Q: The target is the WYL domain-containing protein from Desmospora, and the binder is a nanobody.
Target sequence: MIDETLRQAIRQEVPVQMIYLDQKGCITQRWVRVQSISRADILVYCLHKRAYRRFKRERVLAAALEDWSFSRCGMTGSTGMIGVD
Starting binder, the first working design: QVQLQESGGGLVQAGGSLRLSCAAAGRTSSINFMGWFRQAPGKEREFVGTMLLSNGRTYYADSVKGRFIISRDNAKNTVYLQMNSLKPEDTAVYYCAAYKFRINLGRIEEYWGQGTQVTVSS

Backbone model:
Amino acid sequence: MIDETLRQAIRQEVPVQMIYLDQKGCITQRWVRVQSISRADILVYCLHKRAYRRFKRERVLAAALEDWSFSRCGMTGSTGMIGVD
Amino acid sequence: QVQLQESGGGLVQAGGSLRLSCAAAGRTSSINFMGWFRQAPGKEREFVGTMLLSNGRTYYADSVKGRFIISRDNAKNTVYLQMNSLKPEDTAVYYCAAYKFRINLGRIEEYWGQGTQVTVSS
């Protein structure tokens, strides 16, 4: 479940890859640290933008933890990290 | 590894309806969402709508909301775009897109059809 993945990312303090449908209809891939989850929104720190953002929960299409990320904070990791296309 | 084939395009008068189909073949079991984009001559490709295949939830561009409906055949790897109340500005090549999320690699794989022409005459 998307919500469970986001909550796990908060508990484990790890980034999550988030697939988001923006207002222009673009399906985007973002690396974020989830700060909080409210009823309609999520507050995240966007690693690429280096800024806090608020996203609508209904527009989060997918979320995934990196099984092999081993606690990396950035877009790059120590081993097995693969660039985002 | 996923091939998409659109069909159902054609010429229709304003106010009319048309139904597009997109059949997915190949390694389809892990497709996360399927949707529609369109590109009019001289314009950038534009989002039309998408469906999350796990639960059927749909999302639409504001320009088509209320007029276009995405559906699927539950037994098939096929999604449809029912286009109602068509306007000349809906004239475009319509592309089907499918997306897989590779959890172990943290990335999205995109697959695109070759497109089908929809022409709406006034």
No laboratory measurement lies behind what follows; structures and binding effects alike are computed predictions. The first mutant carries three mutations in the binder's CDR3: tyrosine 99 to phenylalanine, phenylalanine 101 to histidine and arginine 107 to tyrosine. Tyr99 packs against the target's Ile27 and Phe101 against its Ile19, while Arg107 only grazes Gln29. Is the mutant's binding stronger or weaker?

A: Weaker, by prediction, so the starting binder remains the working design. The model finds no trustworthy placement for the new side chains. Histidine is more polar than phenylalanine and probably suits Ile19 less well, but three mutations arrive together and none can be blamed alone.

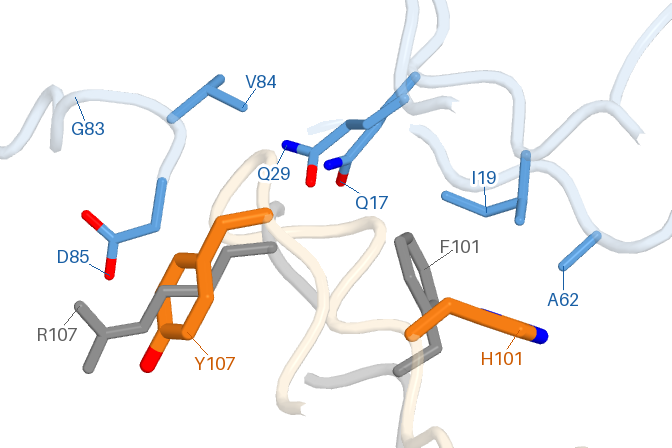
Phenylalanine 101 to histidine and arginine 107 to tyrosine, with the old side chains gray, the new ones orange and target residues including Ile19 and Gln29 blue; the mutant is laid onto the earlier design's pose. Throughout, dashed lines are the polar contacts of just the one model drawn; the text follows the consensus of the predictions, so the two can differ.

Q: Next, leucine 105 to valine and arginine 107 to serine, both in CDR3. Leu105 has a marginal contact with the target's Ile82, and Arg107 the same with Gln29. Would this pair count as affinity-maturing?

A: No, predicted affinity stays flat, and the working design is unchanged. The pose shifts, and neither Val105 nor Ser107 keeps a lasting contact with the target. Since the old side chains contributed so little contact, there was probably little to lose.

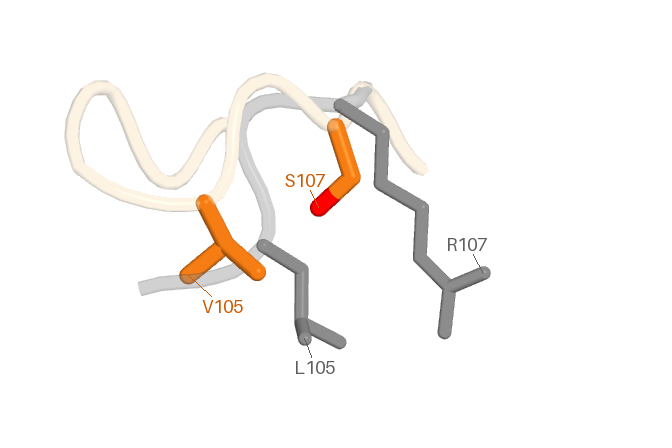
Leucine 105 to valine and arginine 107 to serine, with the old binder laid onto the new pose; no target residue is close enough to be drawn.

Q: Three more CDR3 mutations: asparagine 104 to glycine, isoleucine 108 to valine and glutamate 110 to glutamine. Ile108 packs against the target's Ile19 and Gln29; Asn104 and Glu110 have no steady contact. Should this mutant bind worse than the working design?

A: No, about the same is expected, and the working design stands. The pose shifts: Gly104's backbone hydrogen-bonds to the target's Gln17, and Val108 packs on Ile27 instead. Elsewhere, the binder's framework Phe47 trades Leu21 for Lys24, while Thr50 reaches Leu21 and Ile103 reaches Ala62. Contacts gained and lost may roughly cancel.

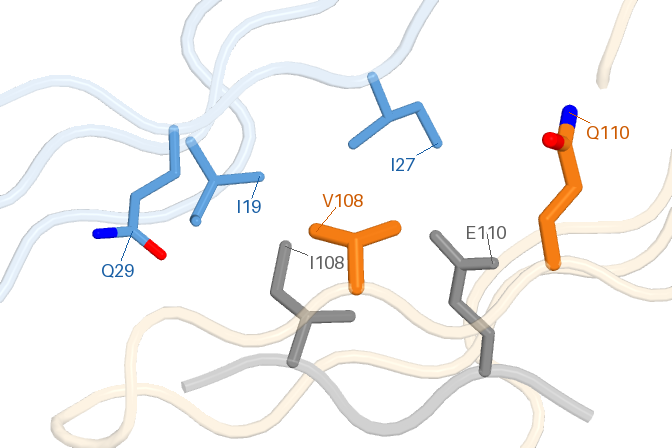
Isoleucine 108 to valine and glutamate 110 to glutamine, near the target's Ile19, Ile27 and Gln29.

Q: Now leucine 105 to isoleucine with glycine 106 to tyrosine. Leu105 still only brushes the target's Ile82, while Gly106 gives a backbone hydrogen bond to Gln29. Better, worse or tie?

A: Tie, as modelled; nothing is carried forward. In a shifted pose, Ile105 has no steady contact, and Tyr106's side chain hydrogen-bonds to the backbone of the target's Gly80. One hydrogen bond replaces another, which may be why the balance holds.

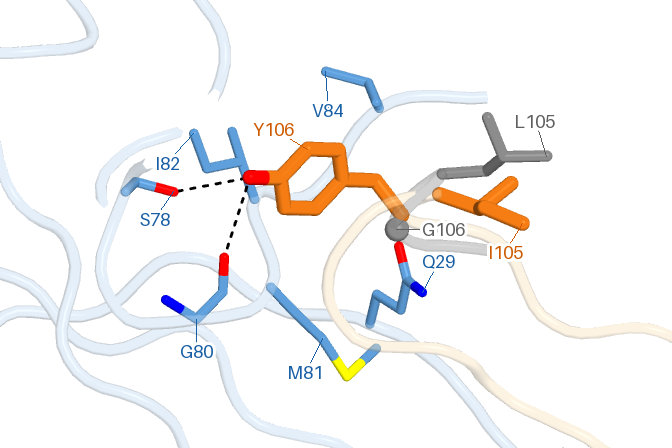
Leucine 105 to isoleucine and glycine 106 to tyrosine, with the old binder laid onto the new pose and target residues including Gln29, Gly80 and Ile82 drawn.

Q: This mutant reaches into CDR2: tyrosine 59 to lysine, together with leucine 105 to arginine and arginine 107 to asparagine in CDR3. Tyr59 packs on the target's Leu21 and Leu61, and its side chain hydrogen-bonds to the backbone of Glu58. Leu105 and Arg107 have only their slight contacts with Ile82 and Gln29. Does stronger binding result?

A: No; predicted binding matches the working design, which is kept. Lys59 holds on to Leu61 but loses Leu21 and the hydrogen bond. The backbones of Arg105 and the binder's Arg102 now hydrogen-bond to Gln29, and Asn107 still just touches it. Against that, Phe47 loses Gly25, and the binder's Asp62 comes near the target's Glu58, where like charges should repel. The new backbone bonds may offset these losses.

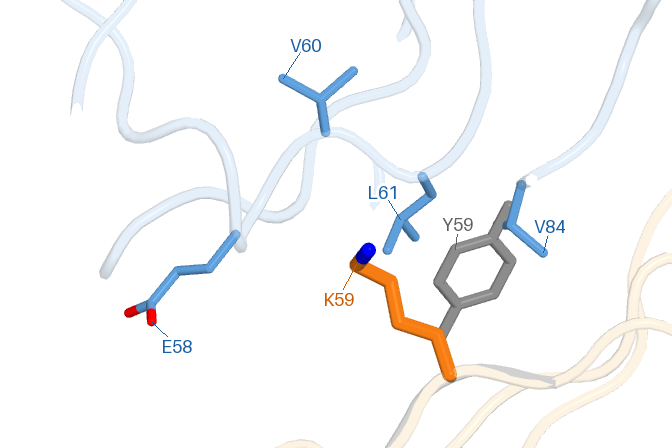
Tyrosine 59 to lysine, with the old binder laid onto the new pose and the target's Glu58, Val60, Leu61 and Val84 drawn.

Q: Back in CDR3, phenylalanine 101 becomes asparagine and glycine 106 becomes aspartate. Phe101 packs on the target's Ile19, and Gly106 supplies the backbone hydrogen bond to Gln29. Is binding preserved?

A: No, it is predicted to be reduced, and the mutant is dropped. Neither new residue can be placed with confidence. Asparagine offers Ile19 a smaller, polar side chain in place of a greasy ring, a plausible cause, although aspartate's share cannot be separated out.

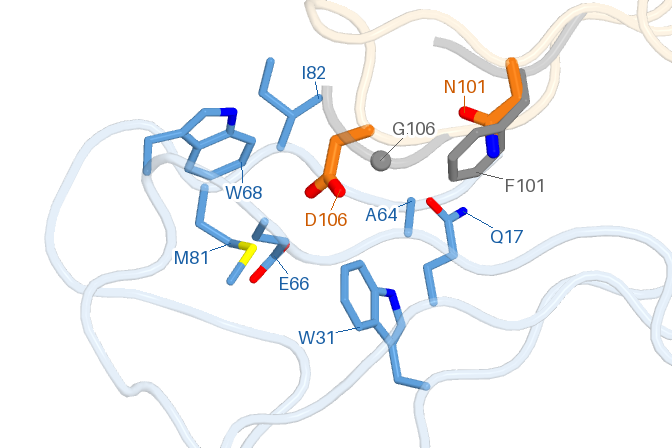
Phenylalanine 101 to asparagine and glycine 106 to aspartate, with the mutant laid onto the earlier design's pose and target residues including Gln17, Trp31 and Ala64 drawn.

Q: Consider leucine 52 to phenylalanine in CDR2 with glycine 106 to methionine in CDR3. Leu52 lightly touches the target's Leu61, and Gly106 has the same backbone bond to Gln29. Stronger or weaker?

A: Neither; the two are predicted to be about equal, and the working design stays. The new side chains have no reliable modelled position, so the contacts cannot explain the result.

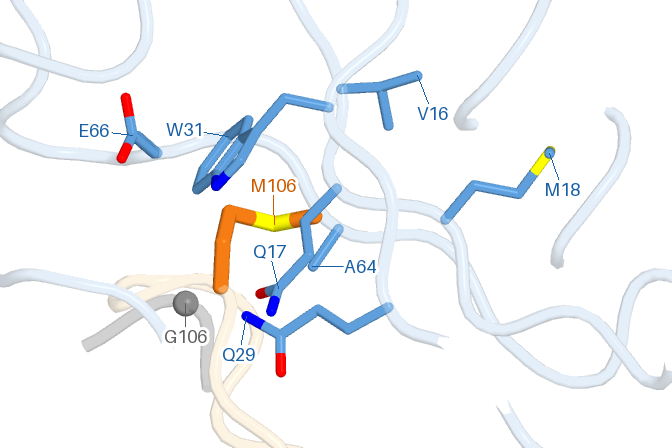
Glycine 106 to methionine, with the mutant laid onto the earlier design's pose and target residues including Gln17, Gln29 and Trp31 drawn.

Q: Three mutations again: arginine 57 to lysine in CDR2, and tyrosine 99 to threonine and phenylalanine 101 to asparagine in CDR3. Arg57 packs on the target's Glu58, Tyr99 on Ile27 and Phe101 on Ile19. Does the set mature affinity?

A: No, it is predicted to erode it, and the working design is retained. The modelled interface is too uncertain to read contacts from. Lysine keeps the positive charge near Glu58, so the likelier trouble is the loss of two aromatic rings beside isoleucines, though the set does not prove it.

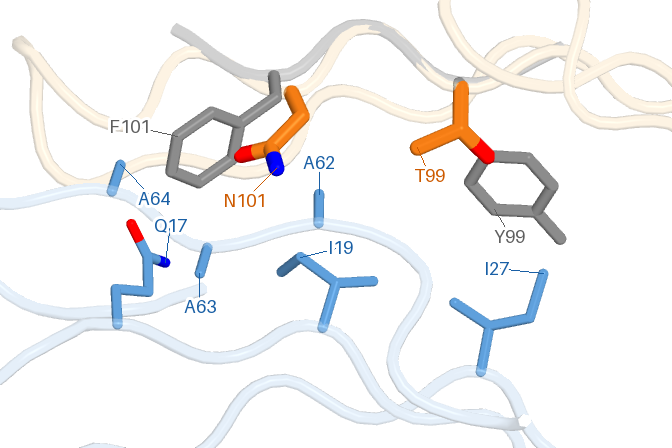
Phenylalanine 101 to asparagine and tyrosine 99 to threonine, with the mutant laid onto the earlier design's pose and target residues including Ile19 and Ile27 drawn.

Q: Next come tyrosine 59 to glycine, phenylalanine 101 to isoleucine and asparagine 104 to arginine. Tyr59 has its contacts with the target's Leu21, Leu61 and Glu58, Phe101 packs on Ile19, and Asn104 is not in steady contact. Would this mutant be worse than the working design?

A: No, it is expected to be about the same, and it does not replace the working design. The binder takes up a different pose, in which Gly59 and Arg104 have no steady contact and Ile101 packs on Leu61. Isoleucine is still hydrophobic, which may help it find a nonpolar partner.

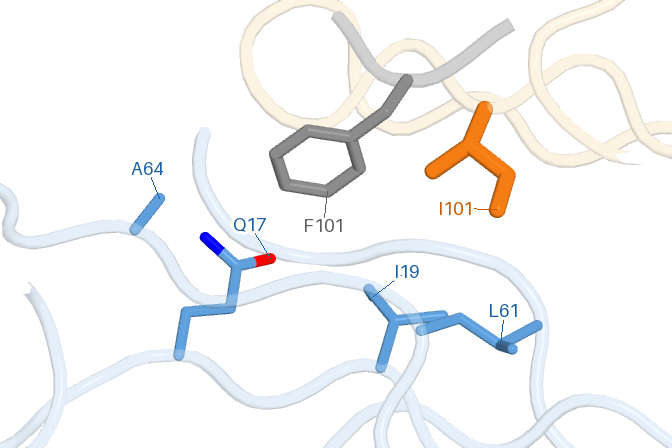
Phenylalanine 101 to isoleucine, near the target's Gln17, Ile19, Leu61 and Ala64.

Q: Tyrosine 59 to histidine is paired with tyrosine 99 to valine. The first residue packs on the target's Leu21 and Leu61 and bonds to Glu58's backbone; the second packs on Ile27. Better, worse or tie?

A: Tie, by prediction, with no change to the working design. The pose shifts, but His59 keeps Leu21 and the hydrogen bond while losing Leu61, and Val99 still packs on Ile27. Most of the original contacts survive, which fits the level result.

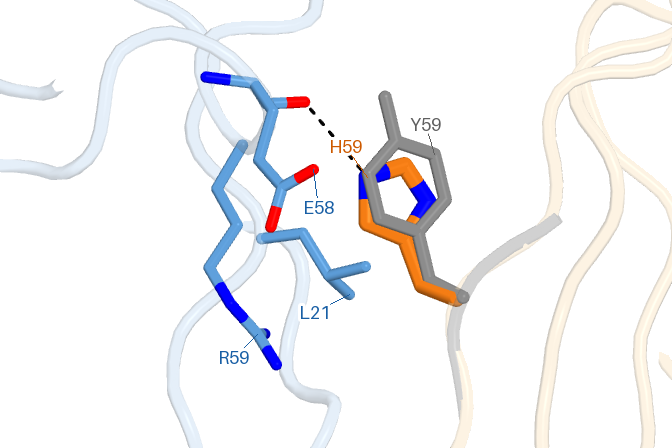
Tyrosine 59 to histidine, with the old binder laid onto the new pose and the target's Leu21, Glu58 and Arg59 drawn.

Q: A single mutation now: phenylalanine 101 to leucine, at the CDR3 position that packs on the target's Ile19. Does it strengthen binding?

A: No; binding is predicted to match the working design, which remains in place. Leu101 still packs on Ile19 in a slightly moved pose. One hydrophobic side chain seems able to stand in for another here, and this time no other mutation clouds the reading.

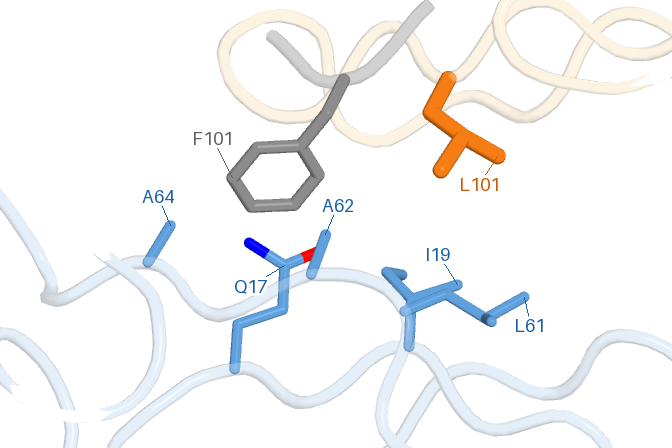
Phenylalanine 101 to leucine, near target residues including Ile19, Leu61 and Ala62.

Q: Another single mutation: arginine 107 to tyrosine, where the arginine makes only a glancing contact with the target's Gln29. Is binding preserved?

A: Yes, essentially preserved in the prediction, so the working design carries on. Tyr107 touches Gln29 just as lightly. Around it the pose shifts: Phe47 swaps Leu21 for Lys24, Tyr59 packs on the target's Arg59, and Ile103 packs on Ile19. Position 107 probably carries little of the binding.

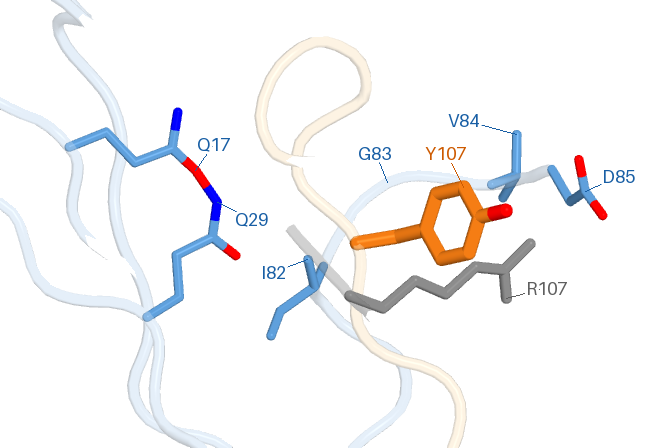
Arginine 107 to tyrosine, near target residues including Gln29, Ile82 and Asp85.

Q: Here arginine 57 becomes leucine and tyrosine 59 isoleucine, both in CDR2, and isoleucine 108 becomes valine in CDR3. Arg57 packs on the target's Glu58, Tyr59 contacts Leu21, Leu61 and Glu58's backbone, and Ile108 packs on Ile19 and Gln29. Stronger or weaker?

A: Weaker, as predicted, and the mutant is set aside. No new contact can be assigned with confidence. Leucine removes a positive charge beside the acidic Glu58, and isoleucine cannot make tyrosine's side-chain hydrogen bond. Either loss could matter, but they are not separated.

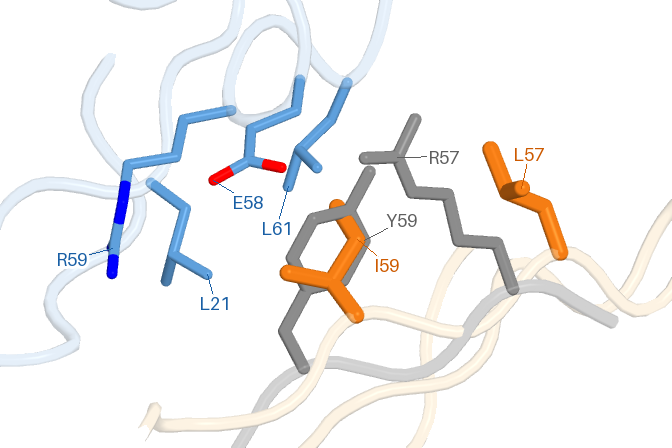
Tyrosine 59 to isoleucine and arginine 57 to leucine, near the target's Leu21, Glu58, Arg59 and Leu61.

Q: Three CDR3 mutations follow: tyrosine 99 to tryptophan, isoleucine 103 to phenylalanine and isoleucine 108 to valine. Tyr99 packs on the target's Ile27, Ile103 just reaches Ala64, and Ile108 packs on Ile19 and Gln29. Would the set be affinity-maturing?

A: Yes, by a large predicted margin, and all three mutations enter the working design. Phe103 packs on Gln17, Ile19, Ala62, Ala63 and Ala64, and its backbone hydrogen-bonds to Gln17. Trp99 stays on Ile27, Val108 packs on Ile19 and Ile27, and Phe47 exchanges Leu21 for Lys24 as the pose shifts. The larger hydrophobic surface at 103 is a likely contributor, but the gain belongs to the set.

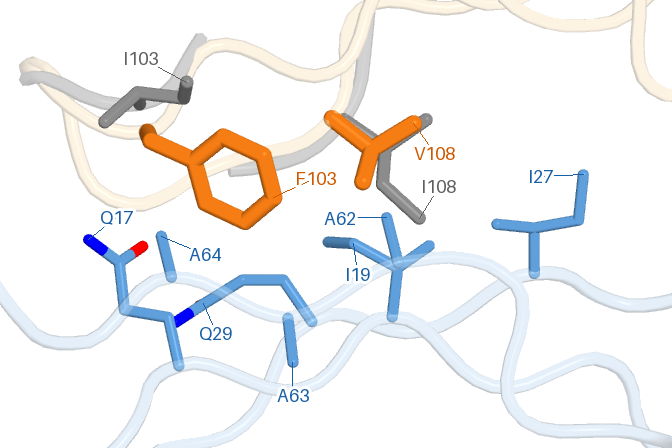
Isoleucine 103 to phenylalanine and isoleucine 108 to valine, with the old binder laid onto the new pose and target residues including Gln17, Ile19, Ile27 and Ala62 drawn.

Q: On that new working design, methionine 34 in CDR1 becomes arginine and glycine 56 in CDR2 becomes aspartate. Neither residue has a steady contact with the target. Should this mutant bind worse?

A: No, it is predicted to bind better, and both mutations are carried forward. Yet Arg34 and Asp56 make no steady contact either, so the contacts leave the gain unexplained.

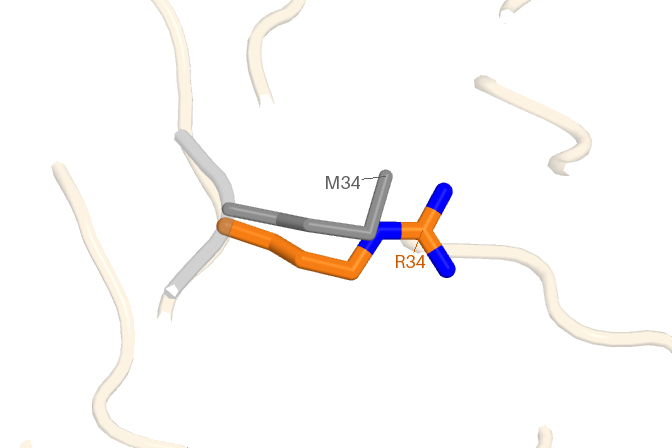
Methionine 34 to arginine, with no target residue close enough to be drawn.

Q: Now phenylalanine 103 to tyrosine with glycine 106 to serine. Phe103 packs on the target's Gln17, Ile19 and Ala62 to Ala64, with its backbone bonded to Gln17. Gly106 now only skims Gln17 and Gln29. Better, worse or tie?

A: Worse, and by a wide predicted margin; the working design is untouched. The new residues have no dependable placement. Tyrosine adds a polar hydroxyl to a ring surrounded largely by nonpolar side chains, a possible cause, though serine came with it.

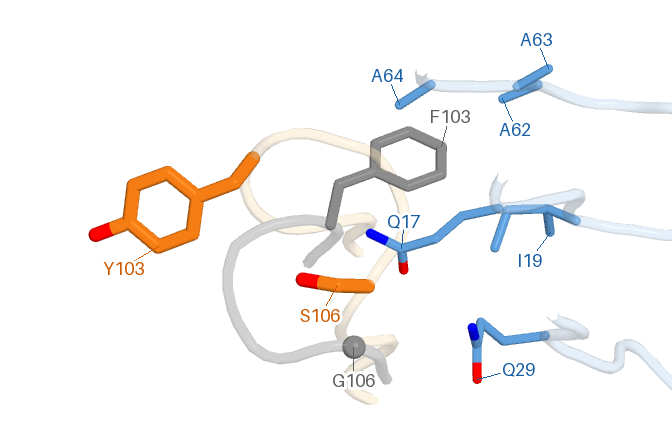
Phenylalanine 103 to tyrosine and glycine 106 to serine, with the mutant laid onto the earlier design's pose and target residues including Gln17, Ile19 and Ala63 drawn.

Q: Take arginine 57 to serine with phenylalanine 103 to arginine. Arg57 packs on the target's Glu58, and Phe103 has the broad contacts just described. Does stronger binding result?

A: No, binding is predicted to weaken greatly, and neither mutation is kept. Again no clear pose emerges. Arginine brings a charge to the mostly nonpolar patch that held Phe103, while serine gives up the charge facing Glu58; the pair leaves their shares open.

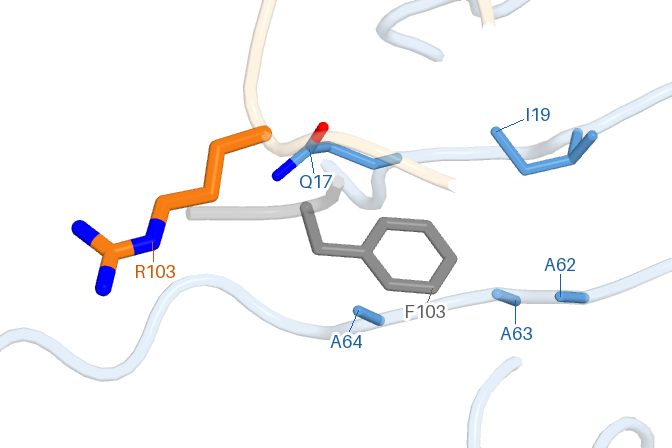
Phenylalanine 103 to arginine, with the mutant laid onto the earlier design's pose and the target's Gln17, Ile19, Ala62, Ala63 and Ala64 drawn.

Q: A lone mutation in CDR1: phenylalanine 33 to valine. The phenylalanine packs on the target's Leu21, Ile27 and Leu61. Is binding preserved?

A: Preserved and, by prediction, greatly improved, so Val33 joins the working design. The credit is its own, as nothing else changes. Val33 packs only on Ile27, however, and fewer contacts do not explain a gain of this size.

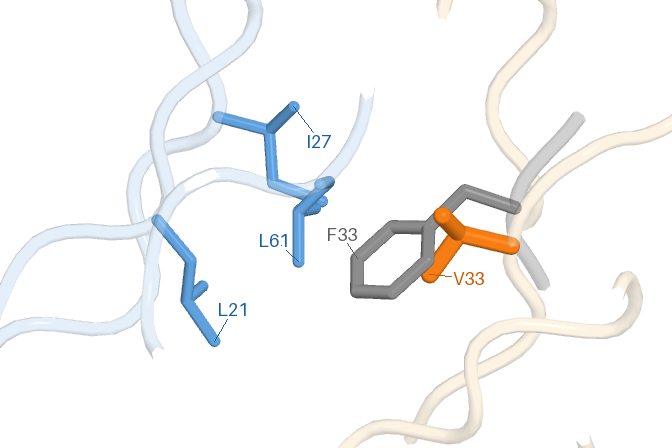
Phenylalanine 33 to valine, near the target's Leu21, Ile27 and Leu61.

Q: Finally, tyrosine 59 to lysine, glycine 106 to leucine and arginine 107 to proline. Tyr59 packs on the target's Leu21, Arg59 and Leu61 and bonds to Glu58's backbone. Gly106 lightly meets Gln17, Gln29 and Trp31, and Arg107 only Gln29. Stronger or weaker?

A: Much weaker, according to the prediction, and the working design stays as it was. The pose is different. Lys59 keeps the bond to Glu58's backbone, packs on Leu61 and Asp85, and forms a salt bridge with Asp85. Leu106 and Pro107 make only faint contacts. An added salt bridge evidently does not guarantee a better prediction, and the contacts do not show which mutation does the harm.

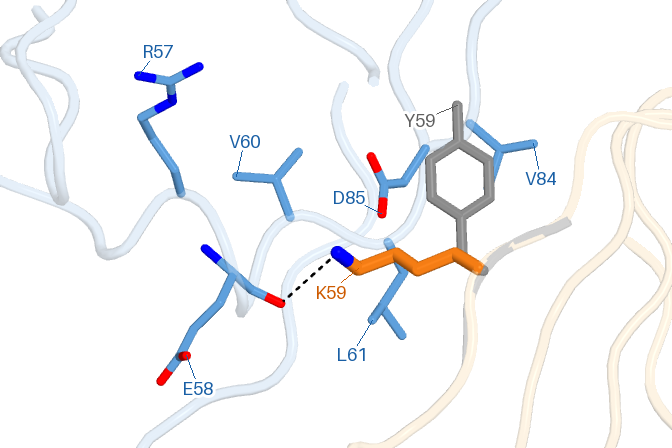
Tyrosine 59 to lysine, with the old binder laid onto the new pose and target residues including Glu58, Leu61 and Asp85 drawn.

Q: Which design is best overall, and what does this target want from a binder?

A: The best is the working design with Val33, Arg34, Asp56, Trp99, Phe103 and Val108, predicted to bind far better than the start.
Final sequence: QVQLQESGGGLVQAGGSLRLSCAAAGRTSSINVRGWFRQAPGKEREFVGTMLLSNDRTYYADSVKGRFIISRDNAKNTVYLQMNSLKPEDTAVYYCAAWKFRFNLGRVEEYWGQGTQVTVSS
The predictions favor a hydrophobic CDR3 against the target's Ile19, Ile27 and Ala62 to Ala64. Position 103 wants phenylalanine; the sets bringing tyrosine or arginine there fall far behind. Position 101 wants a hydrophobic side chain: leucine alone holds level, whereas histidine and asparagine appear only in weaker sets. Tryptophan at 99 belongs to the big CDR3 gain, and valine there is tolerated, but threonine sits in a losing set. Valine at 108 is acceptable, with mixed results depending on its companions.

In CDR1, valine at 33 is the clearest single improvement. In CDR2, Tyr59 packs on Leu21, Arg59 and Leu61 and bonds to Glu58's backbone, yet several replacements tie, so it is useful rather than proven essential. Every set that changes Arg57 loses, which argues for caution near the acidic Glu58, not for certainty. Framework Phe47, never mutated, rests on Lys24 and Gly25.

Positions 105 and 107 offer little: their contacts are slight, and tyrosine alone at 107 changes nothing. Glycine 106 is best left alone, since its replacements tie or travel with losses. Avoid putting polar or charged side chains into the hydrophobic patch, and do not judge a mutation by contacts alone: Arg34 and Asp56 come with a gain while touching nothing steadily.

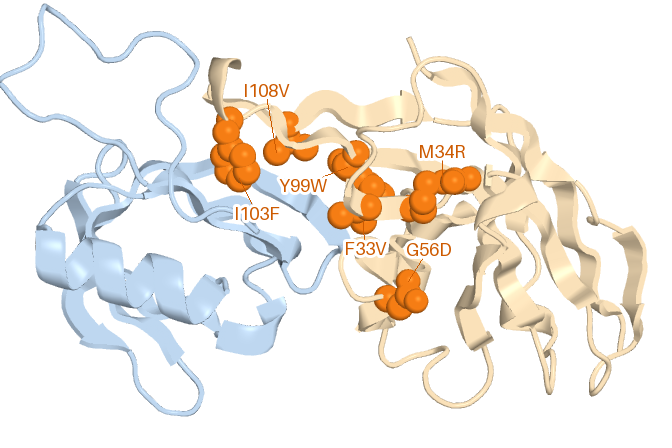
The whole final complex, with the target pale blue, the binder pale orange and the side chains that differ from the start shown as orange spheres.